A nanobody against a thiol-disulfide isomerase/thioredoxin

A tyrosine on a loop of the target, a thiol-disulfide isomerase/thioredoxin (possibly just one domain of it), offers a binder both an aromatic face and a polar tip. The site around it combines loops with the surfaces of several helices. Every structure and outcome here is computed rather than measured, with changes in binding reflecting how a prediction model judges each interface.

The target: MKKLFTLVFIFLIFTSAISQNKFGNPEVDPIQIQKTYEQWSVYNKKIMLSRDFIALDASSKEISKEIFLNQLANGSFIPIQLKSEANIFVYKLFAIQPKTDSSIKATINQIGFDAYKNYKMEGTAFPKFSFKDLSGNLVTNESMKGKIIVIKCWYIHCTPCIREFPQVNKLVEEYKDRKDILFISLAEDSPEQLKTFLARKPLSYVVIPDMKEYMNEALQLNSFPTHFILNKEGMIAKVLPNFESLEMALEKESKL

The starting nanobody: EVQLQASGGGLVQAGGSLRLSCAASRSDFYIRLMGWYRQAPGKQRELVASISSDGNTIYPDSVKGRFAISRDNAENTVYLQMNSLKPEDTAVYYCNTIDSDLNLFWGQGTQVTVSS

The predicted pose of the binder on its target:
């Protein structure tokens, strides 16, 4: 085993430790994927840190999701999925190689921090909420209870937020017969700005204007778009960074 | 699309100080991950500082304690304060940002030259 470290250095594990390799091989070569920022970033979009997954440290030891995300936030590791059975997701930490593009380190530090922060919100109550939508209807923590609440946090100049509109509008249509699901959006912008913008770029969510202070202070958001799913008890079930993660998480929540 | 304009480079004696600035053209500046990088002749571009929207900072050991990144969200500007400058700090300095789709956007570089 120890004498074979040079052979394993070539990224070949033969009999190194069957108990250390009870999971499949990495989906991609950990060294090759780090050759450029573009190669890494394209692959990393496939990683969904919001999902349920088996988390492994760099030594293939199982660790908690909280520890895994915190180690990503230190900026010394990237996550790679290991091959596994269908519907079982295994993510392992791989060390960032010397002389890689340092943008990878800065970016995974931010991704890890955001994912950790989002994870720590799960199981907590949604902060006090009492605001009117663009039609003047009041939305409160009490009026949201008994429903699954899907929340989109956005602002008019957020290009990736606006890019999601066709997909989230389709999601609303998909769930239109579910009277126990409510789709609301929290928008930074004023009612006047939103009415002008939404006339050109429709959003099928209920729109709550003037949410900059609430999103910054009560939700402590540092990334947009951000999506929330609240369960019927008003607790945060998931905090999600994109539409693909939202769609998957809502499908699961809708079946509970 | 974000546009970045870096400025403040120049010639300075070893032990001196210099402050770089990078103005961003977007109103969403306050939520962006911002960074300063440098590239010396014949070397790869390397991170010298990054600052998150929450104000969390990263520095490599080569500049830690000498360089400080800060941001002014009212002016859409990120700064790099460089103190105790060494000839090894001579490079072209770039600012960048990274969007939520992981796309990189770079400003034009500014030359910093530290004479012995």
């Amino acid at each position: 085993m120890k004498k074979l470290f040079t052979l394993v250095f070539i990224f070949l594990i033969f009999t190194s430790a069957i108990s250390q390799n009870k999971f499949g091989n990495p989906e991609v070569d950990p060294i090759q994927i780090q050759k450029t920022y573009e190669q890494w970033s394209v692959y990393n979009k496939k990683i969904m840190l919001s999902r349920d997954f088996i988390a492994l440290d760099a030594s293939s030891k199982e660790i908690s999701k909280e520890i895994f995300l915190n180690q990503l936030a230190n900026g010394s590791f990237i996550p790679i999925q290991l091959k596994s059975e269908a519907n079982i997701f295994v993510y392992k930490l791989f060390a960032i190689q010397p002389k890689t593009d340092s943008s990878i380190k800065a970016t995974i530090n931010q991704i890890g921090f955001d994912a950790y922060k989002n994870y720590k919100m799960e199981g907590t109550a949604f902060p006090k909420f009492s605001f009117k939508d663009l039609s003047g209807n009041l939305v409160t923590n009490e009026s949201m209870k008994g429903k699954i609440i899907v929340i989109k946090c956005w602002y008019i100049h957020c290009t990736p937020c606006i890019r999601e509109f066709p997909q989230v509008n389709k999601l609303v249509e998909e769930y239109k017969d579910r009277k126990d699901i409510l789709f609301i959006s929290l928008a930074e912008d004023s009612p006047e700005q939103l009415k002008t913008f939404l006339a050109r770029k429709p959003l099928s969510y209920v729109v709550i204007p003037d949410m900059k202070e609430y999103m910054n202070e009560a939700l402590q958001l540092n990334s947009f778009p951000t999506h929330f799913i609240l369960n019927k008890e008003g607790m945060i079930a998931k905090v999600l960074p994109n539409f693909e993660s939202l769609e998957m998480a809502l499908e699961k929540e809708s079946k509970l | 699309e974000v546009q970045l304009q870096a400025s403040g480079g120049g010639l300075v004696q070893a032990g001196g100080s210099l402050r770089l600035s990078c103005a961003a053209s977007r109103s969403d500046f306050y939520i962006r991950l911002m960074g300063w990088y440098r590239q010396a002749p014949g070397k790869q571009r390397e991170l010298v500082a990054s600052i998150s929207s929450d104000g969390n900072t990263i520095y490599p050991d080569s500049v830690k304690g000498r360089f400080a990144i800060s941001r002014d969200n009212a002016e859409n500007t990120v700064y790099l304060q460089m103190n105790s400058l060494k000839p090894e700090d001579t490079a072209v300095y770039y600012c960048n940002t990274i969007d939520s789709d992981l796309n990189l956007f770079w400003g034009q570089g500014t030359q910093v030259t530290v004479s012995s």

Numbering runs sequentially along each chain, with no antibody scheme. The tyrosine is target Y155, and the binder's CDR1 lies against it. CDR2 reaches target N109 and N222, while CDR3 settles among target Y37, S41, T107 and I111. Each mutant is made from the current lead, the best design so far, and compared with it.

After N56E in CDR2, the binder is predicted to hold the target more loosely than the starting design does. The asparagine grazes target F113, whereas the glutamate finds no steady partner, and binder D54 loses its salt bridge to target K117. A carboxylate is costly to strip of water and probably gains nothing beside an aromatic ring.

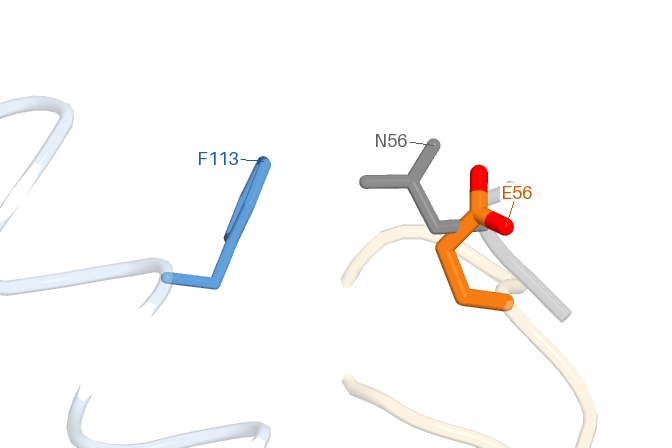
N56E beside target F113, with the old side chain in gray, the new one in orange and target residues in blue. Each close-up shows one of several predicted models, with close polar atoms joined by dashes; the description keeps to bonds found in a majority of the models.

For S27G in CDR1 with L102Q in CDR3, the predicted binding outlook is negative. Position 27 has no steady target contact in either form. Glutamine at 102 keeps the leucine's backbone hydrogen bond to target Y37 and its packing on I111, but trades S41 for K45. A polar amide may suit this partly greasy spot less well, although the glycine could also contribute by loosening CDR1.

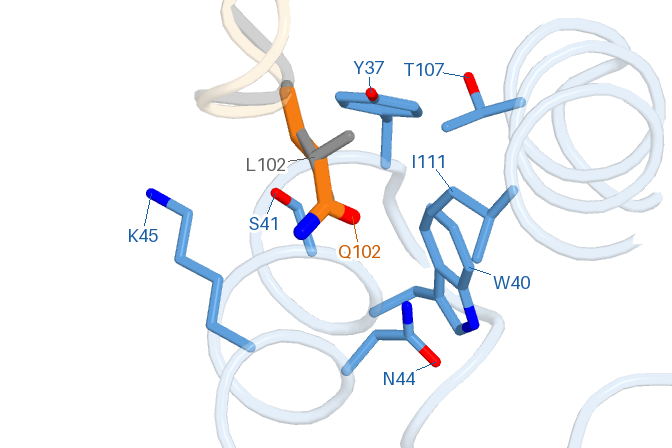
L102Q among target Y37, S41, K45 and I111.

With N56R, the modelled association seems to improve. Where asparagine only brushed target F113, arginine packs against it and hydrogen-bonds to target N109 and Q110. Its length and flat, donor-rich tip plausibly let it serve the ring and both amides at once. Binder Y30 also gains contacts with target N222 and S223. This mutant becomes the current lead.

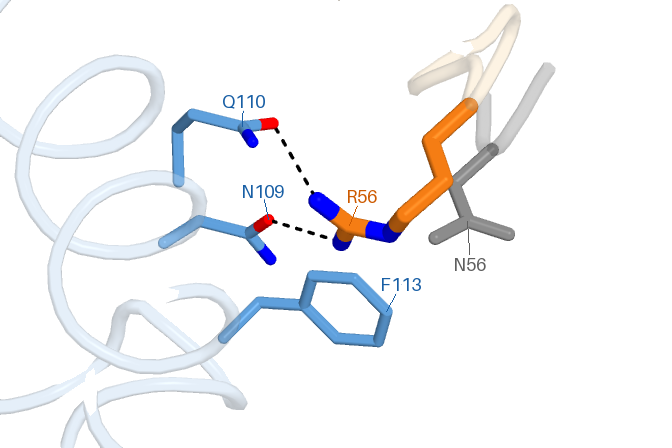
N56R with target N109, Q110 and F113.

Predicted affinity for the S53Y mutant goes down. This CDR2 serine hydrogen-bonds to the backbone of target N222; tyrosine merely packs on that residue, and neighbouring binder D54 loses its own bond to N222. The ring apparently cannot replace a small hydroxyl held close to the main chain.

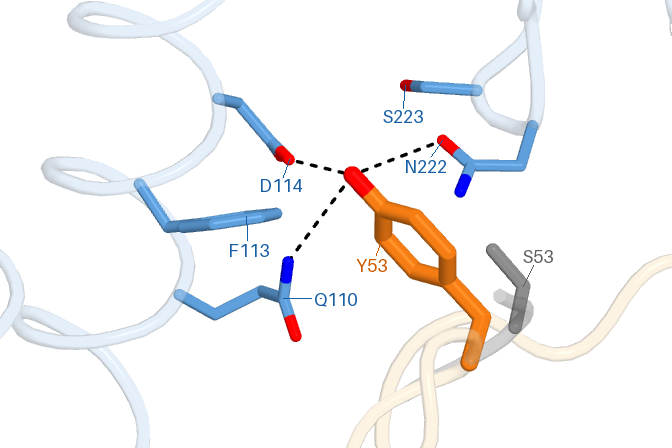
S53Y near target Q110, F113, N222 and S223.

After R56K, the binder is expected to grip less tightly than the current lead. The pose shifts, and lysine bonds to target N74 in place of the arginine's contacts with N109, Q110 and F113. Since the charge is unchanged, the shape and bonding pattern of arginine seem to matter.

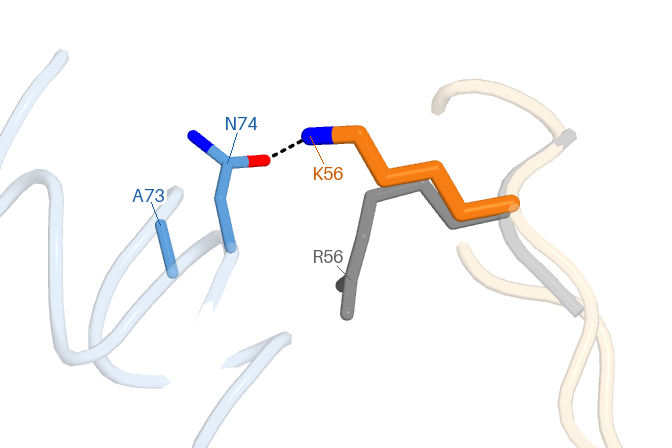
R56K near target A73 and N74, with the old binder laid onto the new pose.

Pairing F29S in CDR1 with R56I gives a neutral predicted outlook. Position 29 exchanges glancing contacts with target Y155 and H157 for an equally faint one with T159. Isoleucine still packs on target F113 but cannot hydrogen-bond to N109 or Q110. Packing may be enough here, or the two mutations may offset each other. The current lead stays.

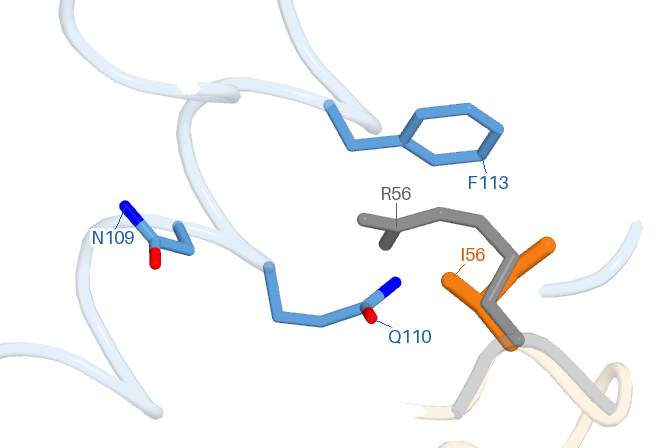
R56I against target N109, Q110 and F113.

With D54N and R56I together, the computed association deteriorates sharply. Position 54 leaves target N222, giving up a hydrogen bond, and packs on F113, while I56 is left skimming target N74. Binder Y30 also loses its hold on target N222 and S223. The contrast with the previous mutant casts suspicion on D54N, but that mutant also carried F29S, so the cause is not isolated.

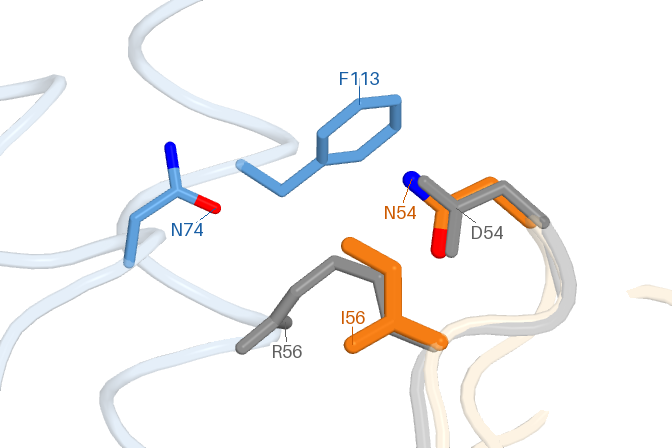
D54N and R56I near target N74 and F113, with the old binder laid onto the new pose.

Predicted affinity falls for the CDR2 double mutant S52V and S53G. Valine packs on target Q110, which S52 hardly reached, but glycine has no hydroxyl to bond to the backbone of target N222. Binder Y30 loses its bond there too. As with S53Y, the decline accompanies loss of the serine's hydrogen bond, though the valine may share responsibility.

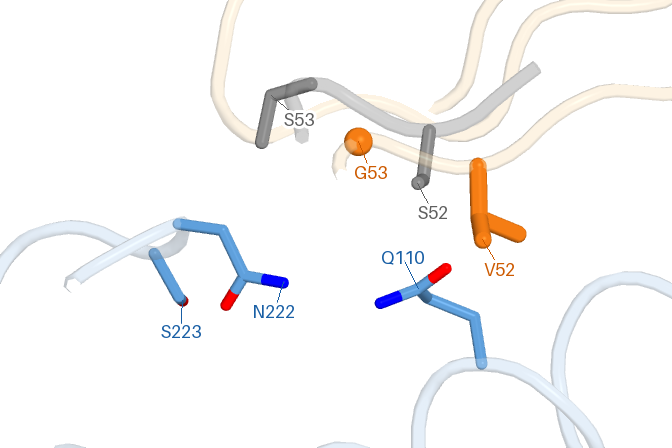
S52V and S53G with target Q110, N222 and S223.

After L33M in CDR1, the modelled hold on the target is looser. Methionine retains the leucine's packing on target A106 and adds Q110. Elsewhere, however, binder R32 loses a salt bridge to target D114, and Y30 lets go of target N222 and S223. The longer side chain may gain its contact by displacing the rest of the loop.

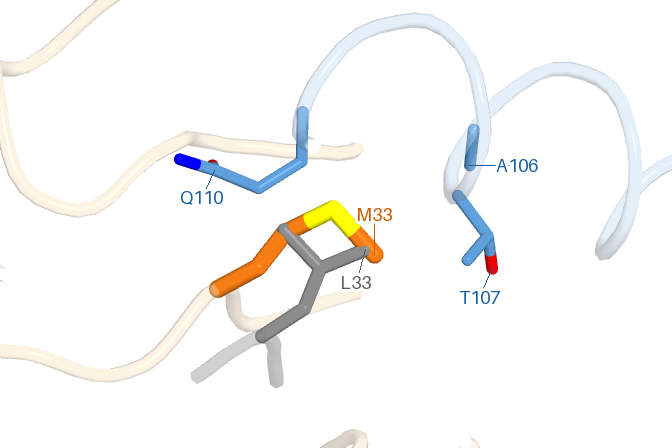
L33M beside target A106, T107 and Q110.

For I58L in CDR2, the predicted outlook is positive. Both isomers pack on target N109, so the contacts do not explain the gain; moving the branch away from the backbone may simply ease the fit against the helix. L58 joins R56 in the current lead.

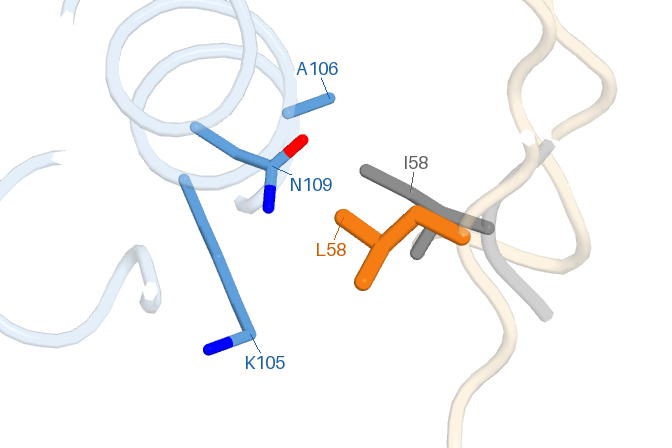
I58L against target K105, A106 and N109.

With Y30N and I31Y in CDR1, the computed association seems to strengthen. Y30 had contacted target Y155, N222 and S223, while I31 had no steady partner in the current lead. Now the roles reverse: N30 is free, and Y31 packs on target Y155, E188, N222 and F224 and hydrogen-bonds to E188 and N216. A tyrosine at 31 appears well placed to match both the aromatic and polar parts of this patch. Neither mutation is tested alone, and both are carried forward.

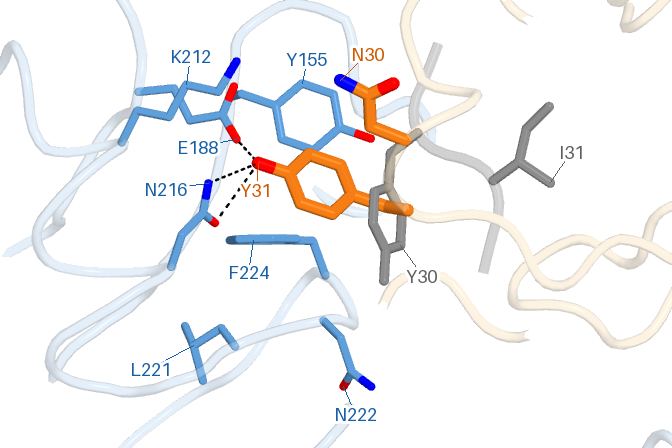
Y30N and I31Y by target Y155, E188, N216, N222 and F224, with the old binder laid onto the new pose.

Predicted affinity for the L58D mutant drops. Leucine in the current lead packs on target K105 and N109; aspartate replaces this with a salt bridge to K105, and binder L47 loses its packing on target A106. An ion pair that competes with water is probably poor compensation for nonpolar contact.

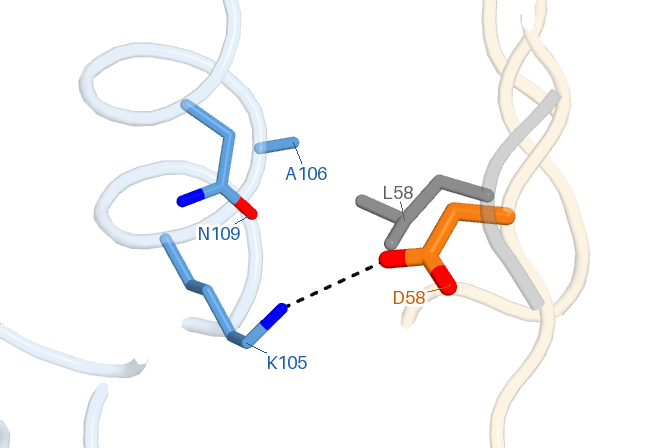
L58D with target K105, A106 and N109.

After S52L and D54M, the binder is predicted to hold on far more loosely. The original residues touch the target only lightly, whereas L52 packs on target Q110 and F113, and M54 on Q220 and N222. Meanwhile binder Y31 loses its packing on target N222, and L58 on K105. The combined bulk may push better contacts out of place.

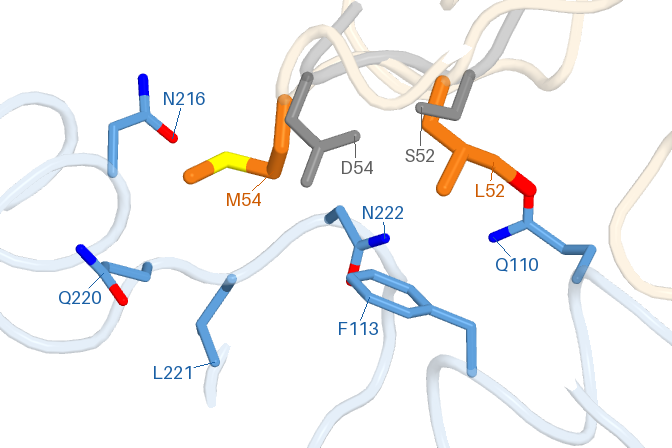
S52L and D54M among target Q110, F113, Q220 and N222.

For R56I on its own, the predicted outlook is negative. In the current lead arginine's only steady contact is packing on target F113, which isoleucine preserves. Binder D54, however, now lies close to target D114, like charge against like, and binder Q44 loses its bond to the backbone of target K99. Arginine may help position its acidic neighbour. The earlier neutral result came with F29S and a different lead.

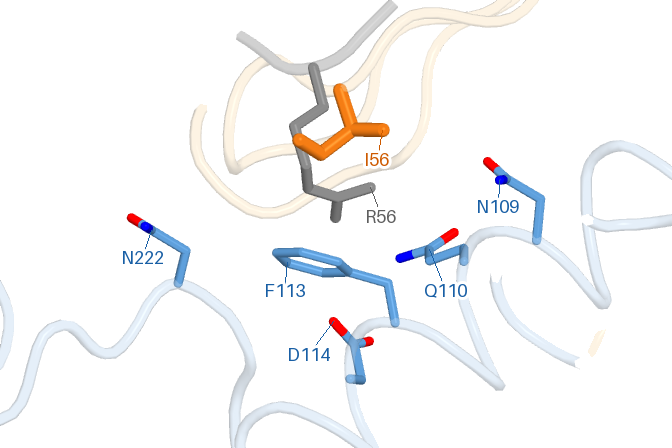
R56I near target N109, Q110, F113 and D114.

With D54Y and L102Y, the modelled association seems to weaken. Y54 packs on target F113 and N222, which aspartate only skirted. Y102 keeps the leucine's contacts, adds packing on target Y37, W40, N44, K45 and T107, and hydrogen-bonds to N44. Binder Q44 loses its bond to target K99, but the contacts do not clearly explain the decline or assign it to either ring.

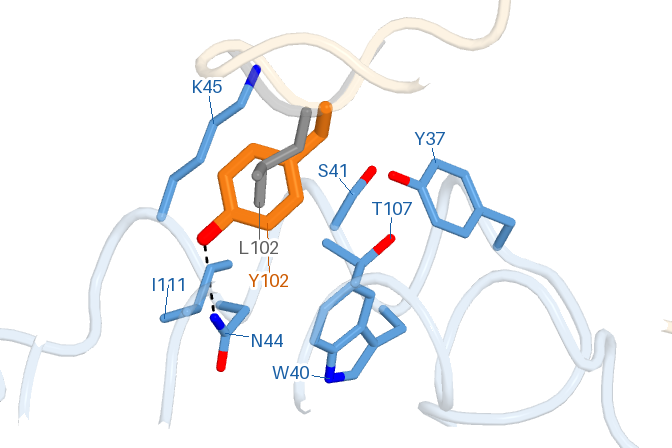
L102Y among target Y37, W40, S41, N44, K45, T107 and I111.

The best design overall carries Y30N, I31Y, N56R and I58L. Its predicted binding is far better than that of the starting nanobody, and its interface is modelled with confidence.

Its sequence: EVQLQASGGGLVQAGGSLRLSCAASRSDFNYRLMGWYRQAPGKQRELVASISSDGRTLYPDSVKGRFAISRDNAENTVYLQMNSLKPEDTAVYYCNTIDSDLNLFWGQGTQVTVSS

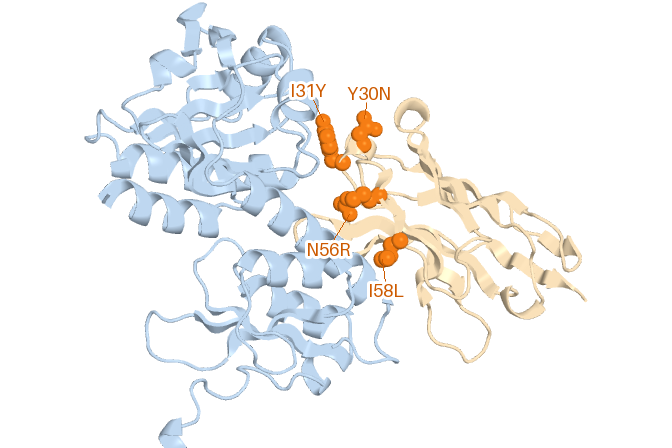
The whole final complex, with the target in pale blue, the binder in pale orange and side chains that differ from the start as orange spheres.

The predictions favor a tyrosine at binder position 31, accompanied by N30, that packs on target Y155 and F224 and bonds to E188 and N216. In CDR2 they favor a small hydroxyl at 53 for the backbone of target N222, arginine at 56 against F113, and leucine at 58 across K105 and N109. Leucine remains the choice at 33, and at 102 against target S41 and I111. The unmutated D101, salt-bridged to target R163, and the packing of I98 and L104 complete the CDR3 anchor, with support from framework Y37, Q44 and L47.

The predictions disfavor acidic side chains at 56 and 58, lysine at 56, and extra bulk at 53. They also counsel caution at 52, 54 and 102, where every replacement comes in a pair with lower predicted affinity. On this surface, added contacts often accompany a poorer prediction, so a new side chain is best judged together with what its neighbours lose.